The starting design is a 117-residue nanobody against a MarR family DNA-binding transcriptional regulator from Corynebacterium spheniscorum. Its CDR1 and CDR2 rest on a helical stretch near the target's C-terminus, its framework lies along the proline-rich tail that follows, and its CDR3 reaches a second patch of helix and loop. All structures and binding effects here are computed, not measured.

Target: MWCIVSENKDLPIVSSELRSVLRQGSYVMRLLDHGDSLLTTRNLATLNTLANRPLSVSWIARINGFTQAAASQLVNRLEADGLVMRRTDPQDRRGVLVEVTPKGHESRLIEAQRRNSALKEYLQDLNDEELHKLREALPLLNRVFSACIAEWTPPEMVPPAAPDNY

Starting binder: QVQLQESGGGLVQAGGSLRLSCAASGSIFNAAILGWYRQAPGKQRELVAVINRRSTSYADSVKGRFTISRDNAKNTVYLQMDSLRPEDTAVYYCNALLVTDNFEDYWGQGTQVTVSS

Folding the sequences together gives this model.
Amino acid sequence: MWCIVSENKDLPIVSSELRSVLRQGSYVMRLLDHGDSLLTTRNLATLNTLANRPLSVSWIARINGFTQAAASQLVNRLEADGLVMRRTDPQDRRGVLVEVTPKGHESRLIEAQRRNSALKEYLQDLNDEELHKLREALPLLNRVFSACIAEWTPPEMVPPAAPDNY
Amino acid sequence: QVQLQESGGGLVQAGGSLRLSCAASGSIFNAAILGWYRQAPGKQRELVAVINRRSTSYADSVKGRFTISRDNAKNTVYLQMDSLRPEDTAVYYCNALLVTDNFEDYWGQGTQVTVSS
């Protein structure tokens, strides 16, 4: 038993606790879909995917793991609500791109603020030191998650960058 | 401030080769999906190649001629361009895609590649 402490002893604990926290977080987000929600988690995720670039229905389906039919139905509903619009792809005359409207951007930001306010109700029981510790930890988690997403996202599933001047 | 810096562009005759380099900050290199785009005069910027830790993807126009690679020790992405053609003439941009709530693109300043006939 040569190098029992060669690994950081906290790594298994943090990995396990992080997985548990993420599972609980997913459940909290689903519960927030009830009540006064303007957008479901699914609709908000779709608008966020489109926030910086227009995409085809096919790309929306791929990125979100939807069928073509499910993505088309979701886009139809968002369009009927004035949150997205379809337009001709300037680089493919037969192609159609989905773009977030000004109302859609406003709706995604309002819903984000609503969810932030709901989370604040639960965070308010933390003291200042505990809240400060969380604030310091979040950039570390973002770095870990971004690395995971970068590794697991196949290169052929990367959506096209925004057009010039978009 | 500067998170991506391209180098290695220049003038080359058709049929020649160039290797482009993109130095990235360690934080971007490890957290983002990396790639190369190019923009010819009067055209839209187009994807050339993408690399993650496990695999690569190429635009059809460059398959078999261009090779994207990475050196993790140097936080550097390369684009080896062989059998260059005049239509490969463009500004080449290093790109990093960071996925959070949104898709966020980060761009280098670009390096000019000119292929003479």

Numbering is sequential along each chain, not by an antibody scheme. Each variant makes its swaps in the incumbent, the best binder so far.

The Phe103→Arg variant brings no predicted gain or loss, so Phe103 stays. The ring lies against target Thr49, Arg53, Ile63 and Pro159. Arginine instead hydrogen-bonds to the target's Pro159 backbone but puts a like charge near target Arg53, whose salt bridge to binder Asp105 disappears. New framework contacts with the tail may offset these costs.

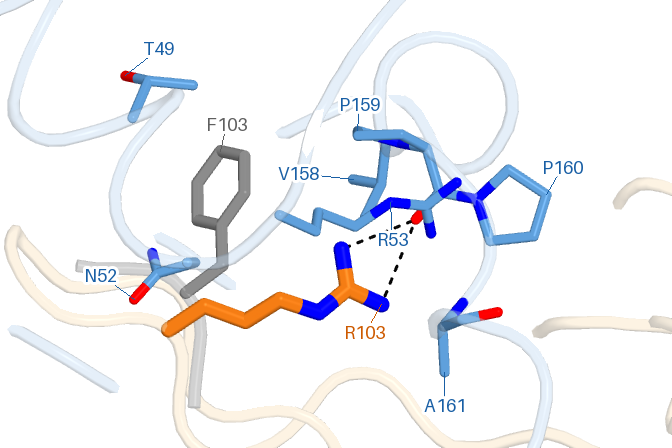
Phe103→Arg, with the old side chain gray, the new one orange, and target residues including Arg53 and Pro159 blue. Here and below, any dashes link polar atoms that lie close in one sampled model; the discussion ignores those that don't recur across predictions.

With Ile33→Arg and Ser57→Met, the predicted hold on the target is far looser. In the incumbent, Ile33 nestles against target Ala150, Thr153 and Val158, and Ser57 meets target Pro155. The variant cannot be placed reliably. A long, charged side chain plausibly suits that largely nonpolar patch poorly, but either swap could be responsible.

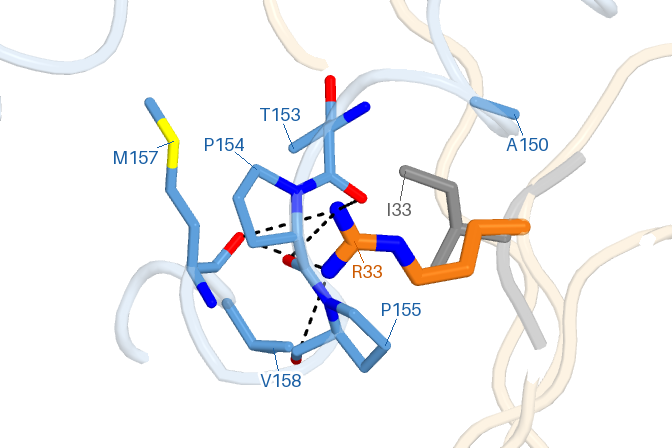
Ile33→Arg beside target Ala150, Thr153 and Val158.

Asn52→Phe and Glu104→Gly in the binder greatly weaken predicted binding. No dependable pose emerges. Phenylalanine cannot make the asparagine's hydrogen bonds to the backbone of target Glu151 and Thr153. Binder Glu104 only grazes the target, but glycine could make CDR3 floppier, so the cause is unresolved.

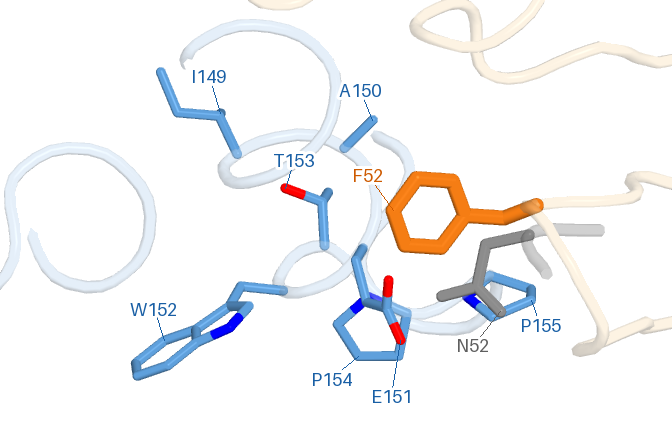
Asn52→Phe near target Glu151, Thr153 and Pro155.

The Asn102→Thr variant is a keeper, predicted to bind better, and becomes the incumbent. Asparagine merely brushes target Asn48, Ala51 and Asn52, whereas threonine packs against the first two and hydrogen-bonds to the third. Its compact pairing of a methyl and a hydroxyl seems to suit this partly polar surface. Binder Leu97 and Asp105 also settle against target Pro159 and Ala161, respectively.

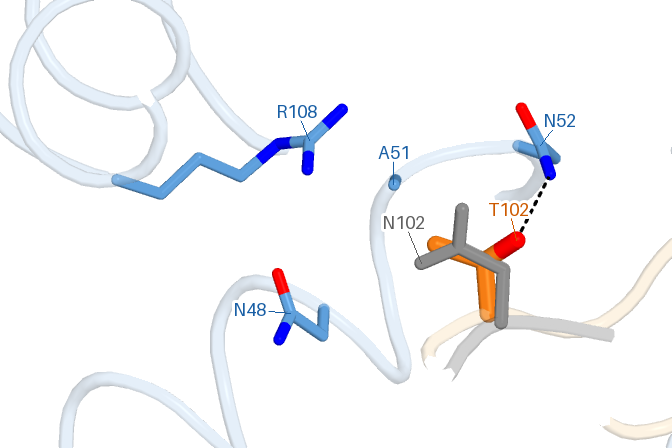
Asn102→Thr beside target Asn48, Ala51 and Asn52.

With Ile33→Thr and Phe103→Trp, the modelled hold is looser. The smaller threonine scarcely reaches target Ala150 and Val158. Tryptophan keeps the backbone hydrogen bonds to target Asn52 and Arg53 but gives up packing on target Thr49. Lost nonpolar contact at binder position 33 is a reasonable explanation, though the swaps are not tested separately.

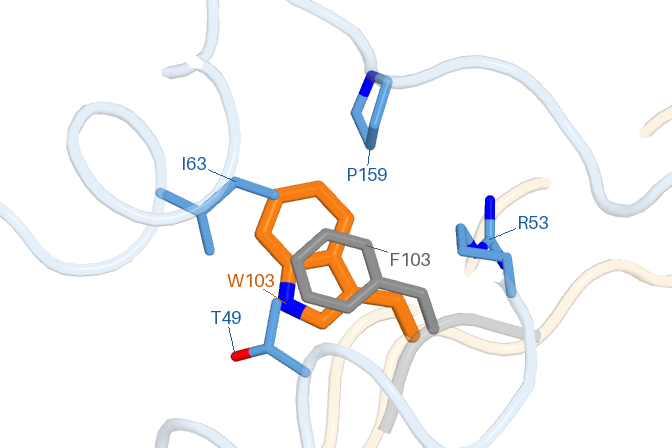
Phe103→Trp among target Thr49, Arg53, Ile63 and Pro159.

Asp105→Phe in the binder weakens predicted binding. The ring lies against target Arg53 and Ala161 but cannot replace the aspartate's salt bridge to that arginine. Binder Tyr37 and Gln39 also lose their hydrogen bonds to the tail. Charge pairing appears to be worth more here than added bulk.

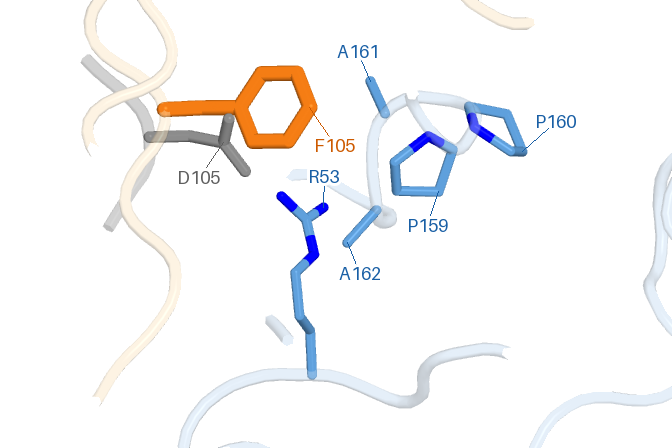
Asp105→Phe beside target Arg53 and Ala161.

The Phe103→Tyr variant shows no computed gain or loss, and the incumbent stands. Tyrosine reproduces the packing against target Thr49, Ile63 and Pro159 and the backbone hydrogen bonds. Its added hydroxyl finds no evident partner.

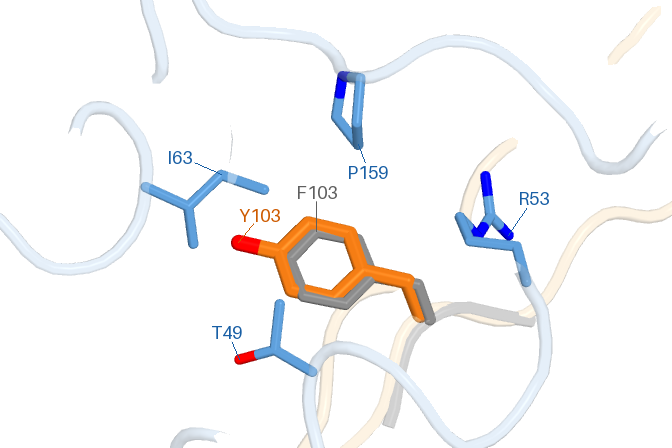
Phe103→Tyr among target Thr49, Ile63 and Pro159.

With Ser55→Arg and Thr102→Ser, the expected hold is looser. Arginine keeps contact with target Pro155 and adds a salt bridge to target Glu156. Serine, however, loses the packing on target Asn48 and Ala51 and the hydrogen bond to target Asn52. Threonine's methyl may both fill space and orient the hydroxyl, although a cost from the arginine cannot be excluded.

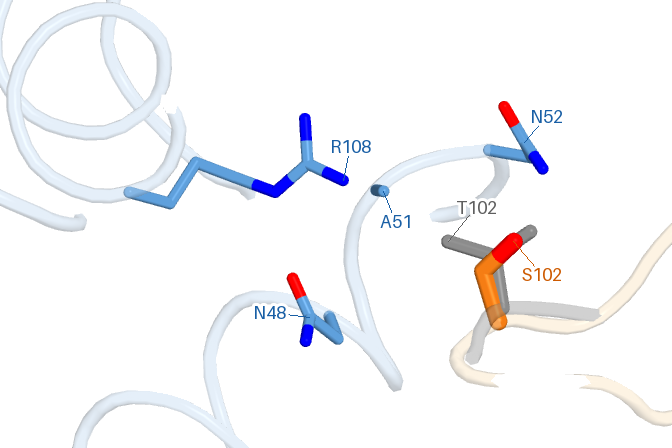
Thr102→Ser beside target Asn48, Ala51 and Asn52.

Arg53→Lys and Phe103→Asn in the binder weaken modelled binding. Lysine rests on target Glu151 as arginine does. Asparagine hydrogen-bonds to the target's Thr49 backbone but abandons the ring's packing, including that on target Ile63 and Pro159. The larger contact change points to position 103 without proving it the cause.

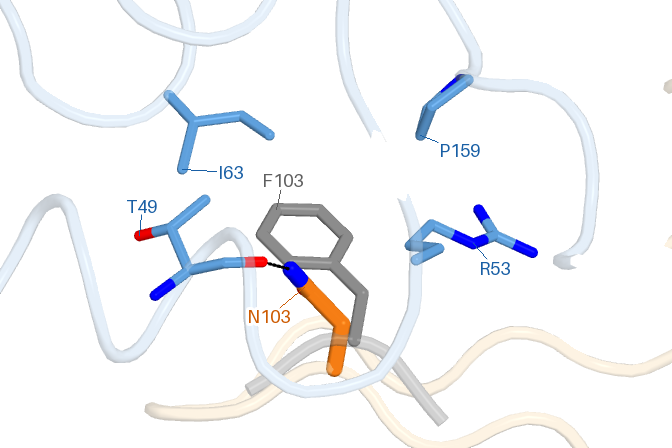
Phe103→Asn among target Thr49, Ile63 and Pro159.

The Leu98→Asp variant is dropped, predicted to bind far worse. Leucine only skims target Ser146, and aspartate makes no lasting contact, so direct interactions explain little. Elsewhere, binder Tyr37, Gln39 and Phe103 lose hydrogen bonds while other contacts form. The leucine may support the shape of CDR3 in a way that a charged residue cannot.

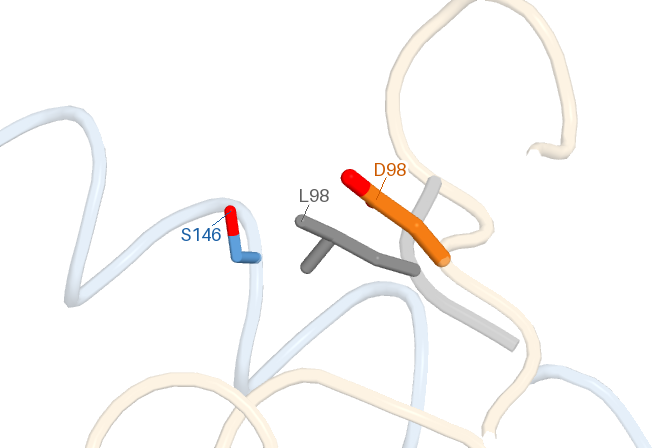
Leu98→Asp near target Ser146.

With Phe103→Leu and Asp105→Val, the predicted hold is looser. Leucine meets target Leu55 and Ile63 but lacks the earlier backbone hydrogen bonds, and valine touches target Arg53 without pairing with its charge. The binder shifts, and its Tyr37 and Gln39 lose their bonds to the tail. The resemblance to Asp105→Phe suggests that the missing salt bridge matters.

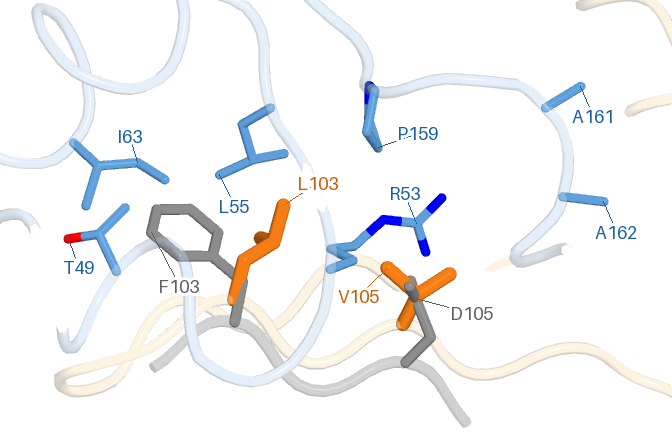
Phe103→Leu and Asp105→Val near target Arg53, Leu55 and Ile63.

Ala31→Glu and Phe103→Leu in the binder strengthen predicted binding, and both enter the incumbent. Where alanine hardly reaches the helix, glutamate lies along target Arg143 and Ser146. Its charge may suit the arginine, though no salt bridge is seen. Leucine packs against target Arg53 and, with binder Asp105 present this time, retains the backbone hydrogen bonds to target Asn52 and Arg53. Neither swap can be credited alone.

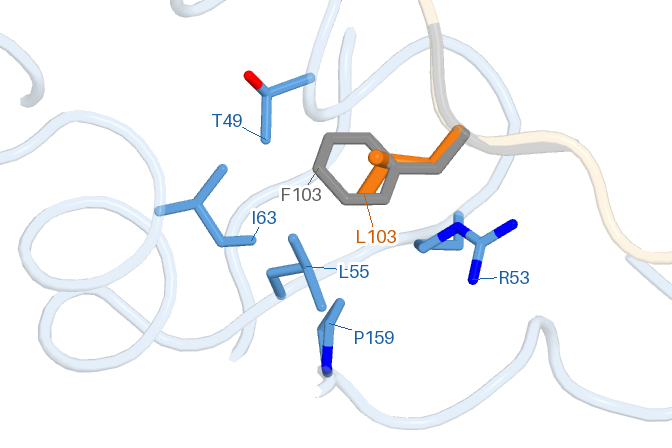
Phe103→Leu among target Thr49, Arg53 and Ile63.

The Glu31→Asp, Val50→Phe variant is dropped, as it is expected to bind worse. The shorter aspartate keeps target Ser146 but loses target Arg143. Phenylalanine keeps target Val158 but leaves target Pro155, as do binder Asn52 and Ser55. Reduced reach, crowding of CDR2, or both could account for the decline.

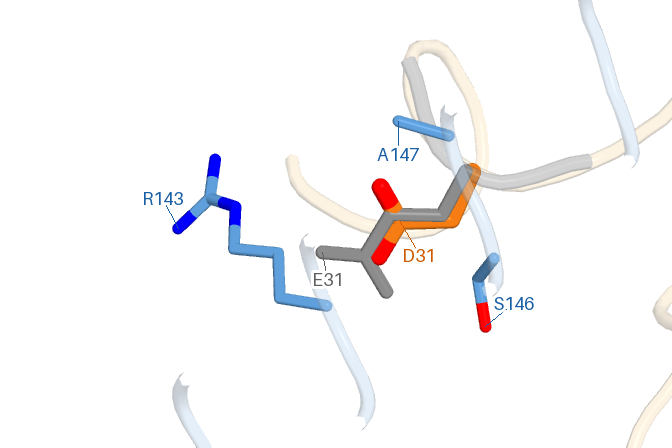
Glu31→Asp beside target Arg143 and Ser146.

With Ile33→Leu, the computed hold is neither tighter nor looser, so Ile33 stays. Both isomers cover target Ala150, Thr153 and Val158, suggesting that size and nonpolar character matter more here than the position of the branch.

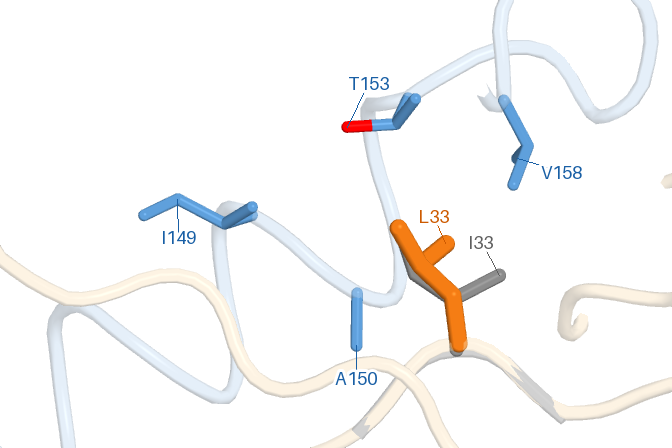
Ile33→Leu beside target Ala150, Thr153 and Val158.

Asn52→Thr and Leu97→Phe in the binder strengthen modelled binding, and both are carried forward. Threonine stays against target Pro155 but gives up the hydrogen bonds to the target backbone. Phenylalanine keeps the leucine's contact with target Pro159 and extends to target Val158. Broader nonpolar cover of the tail may outweigh the lost bonds, although each swap's share is unknown.

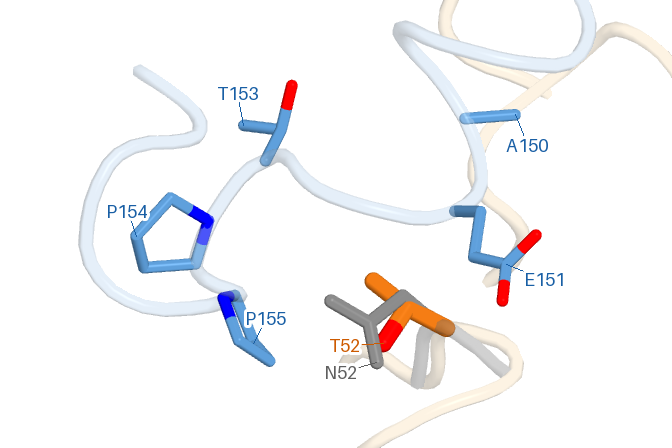
Asn52→Thr near target Glu151, Thr153 and Pro155.

The Ala32→Met, Ser55→Gly variant gives no predicted gain or loss and is not adopted. Methionine, like alanine, only grazes target Ala150, and glycine largely lets go of target Pro155. Binder Thr52 gains packing and a hydrogen bond with target Thr153, which may compensate.

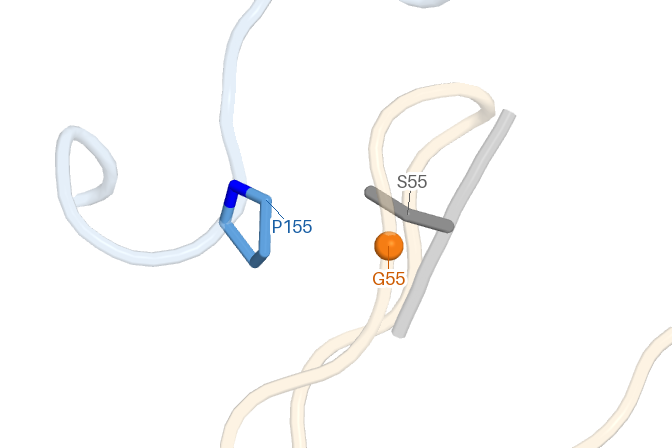
Ser55→Gly beside target Pro155.

With Ala32→Met alone, the predicted hold is far looser. Methionine finds no stable partner on the target, while binder Gln39, Arg54 and Ser55 lose contacts with target Asp164, Trp152 and Pro155, respectively. The larger side chain may disturb the binder's own loops. Since it is tolerated alongside Gly55, glycine may relieve that strain, though the contacts do not show how.

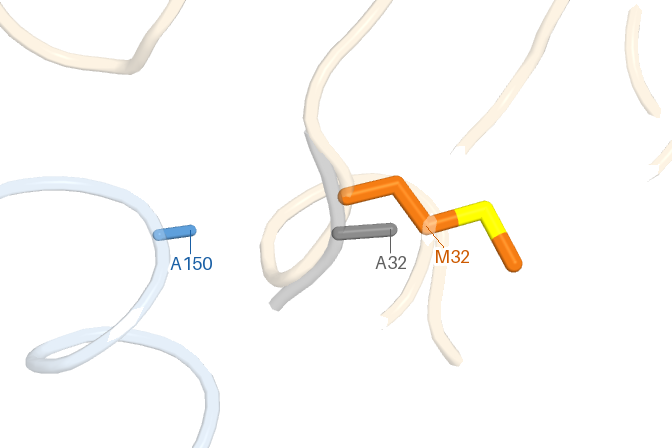
Ala32→Met near target Ala150.

Ala32→Met and Thr52→Asn in the binder greatly weaken expected binding. The restored asparagine hydrogen-bonds to the backbone of target Ala150 and Glu151, but methionine remains peripheral, and binder Thr102 loses its contacts with target Ala51 and Asn52. Unlike glycine at position 55, this reversion does not appear to offset the methionine.

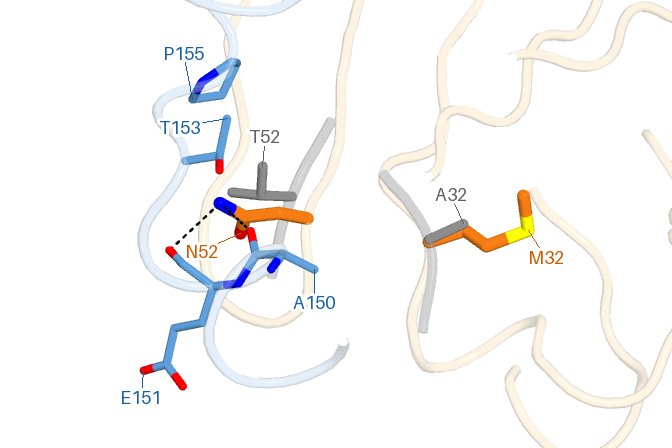
Thr52→Asn and Ala32→Met near target Ala150, Glu151 and Pro155.

The best design overall carries Ala31→Glu, Asn52→Thr, Leu97→Phe, Asn102→Thr and Phe103→Leu. It is predicted to bind far better than the start, and its interface is modelled with confidence.

Final binder: QVQLQESGGGLVQAGGSLRLSCAASGSIFNEAILGWYRQAPGKQRELVAVITRRSTSYADSVKGRFTISRDNAKNTVYLQMDSLRPEDTAVYYCNAFLVTDTLEDYWGQGTQVTVSS

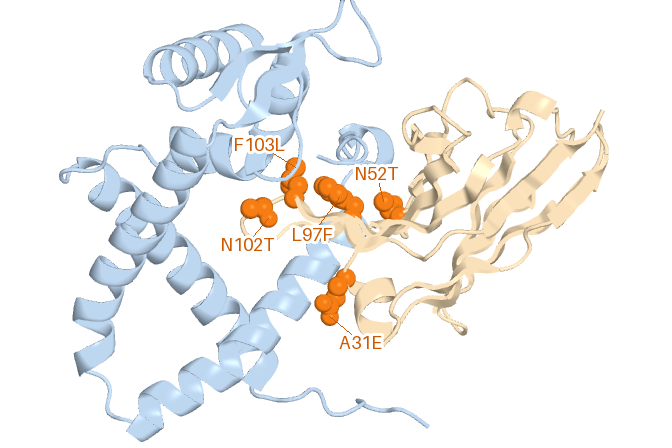
The final complex, with the target pale blue, the binder pale orange, and side chains that differ from the start as orange spheres.

Against this target, the predictions favor nonpolar cover of the C-terminal helical stretch and tail. That means isoleucine or leucine at binder position 33 and, as a pair, a compact Thr52 against target Pro155 and an aromatic Phe97 over target Val158 and Pro159. Polar contacts surround this packing: binder Arg54 pairs with target Glu151, and framework Tyr37, Gln39 and Arg45 hold the tail, though none of these is tested by a swap.

At the second patch, the predictions favor threonine at binder position 102, for both packing and hydrogen bonding, and an acidic Asp105 facing target Arg53. Binder position 103 is more permissive, accepting phenylalanine, tyrosine or even arginine, and doing well as leucine when paired with a Glu31 long enough to reach target Arg143.

They disfavor nonpolar replacements for binder Asp105 and, less certainly, polar residues at 33, small polar ones at 103, and bulky rings at 50 or 52. They also warn against treating lightly contacting positions as free to change: aspartate at 98, or methionine at 32 without glycine at 55, carries a large predicted cost.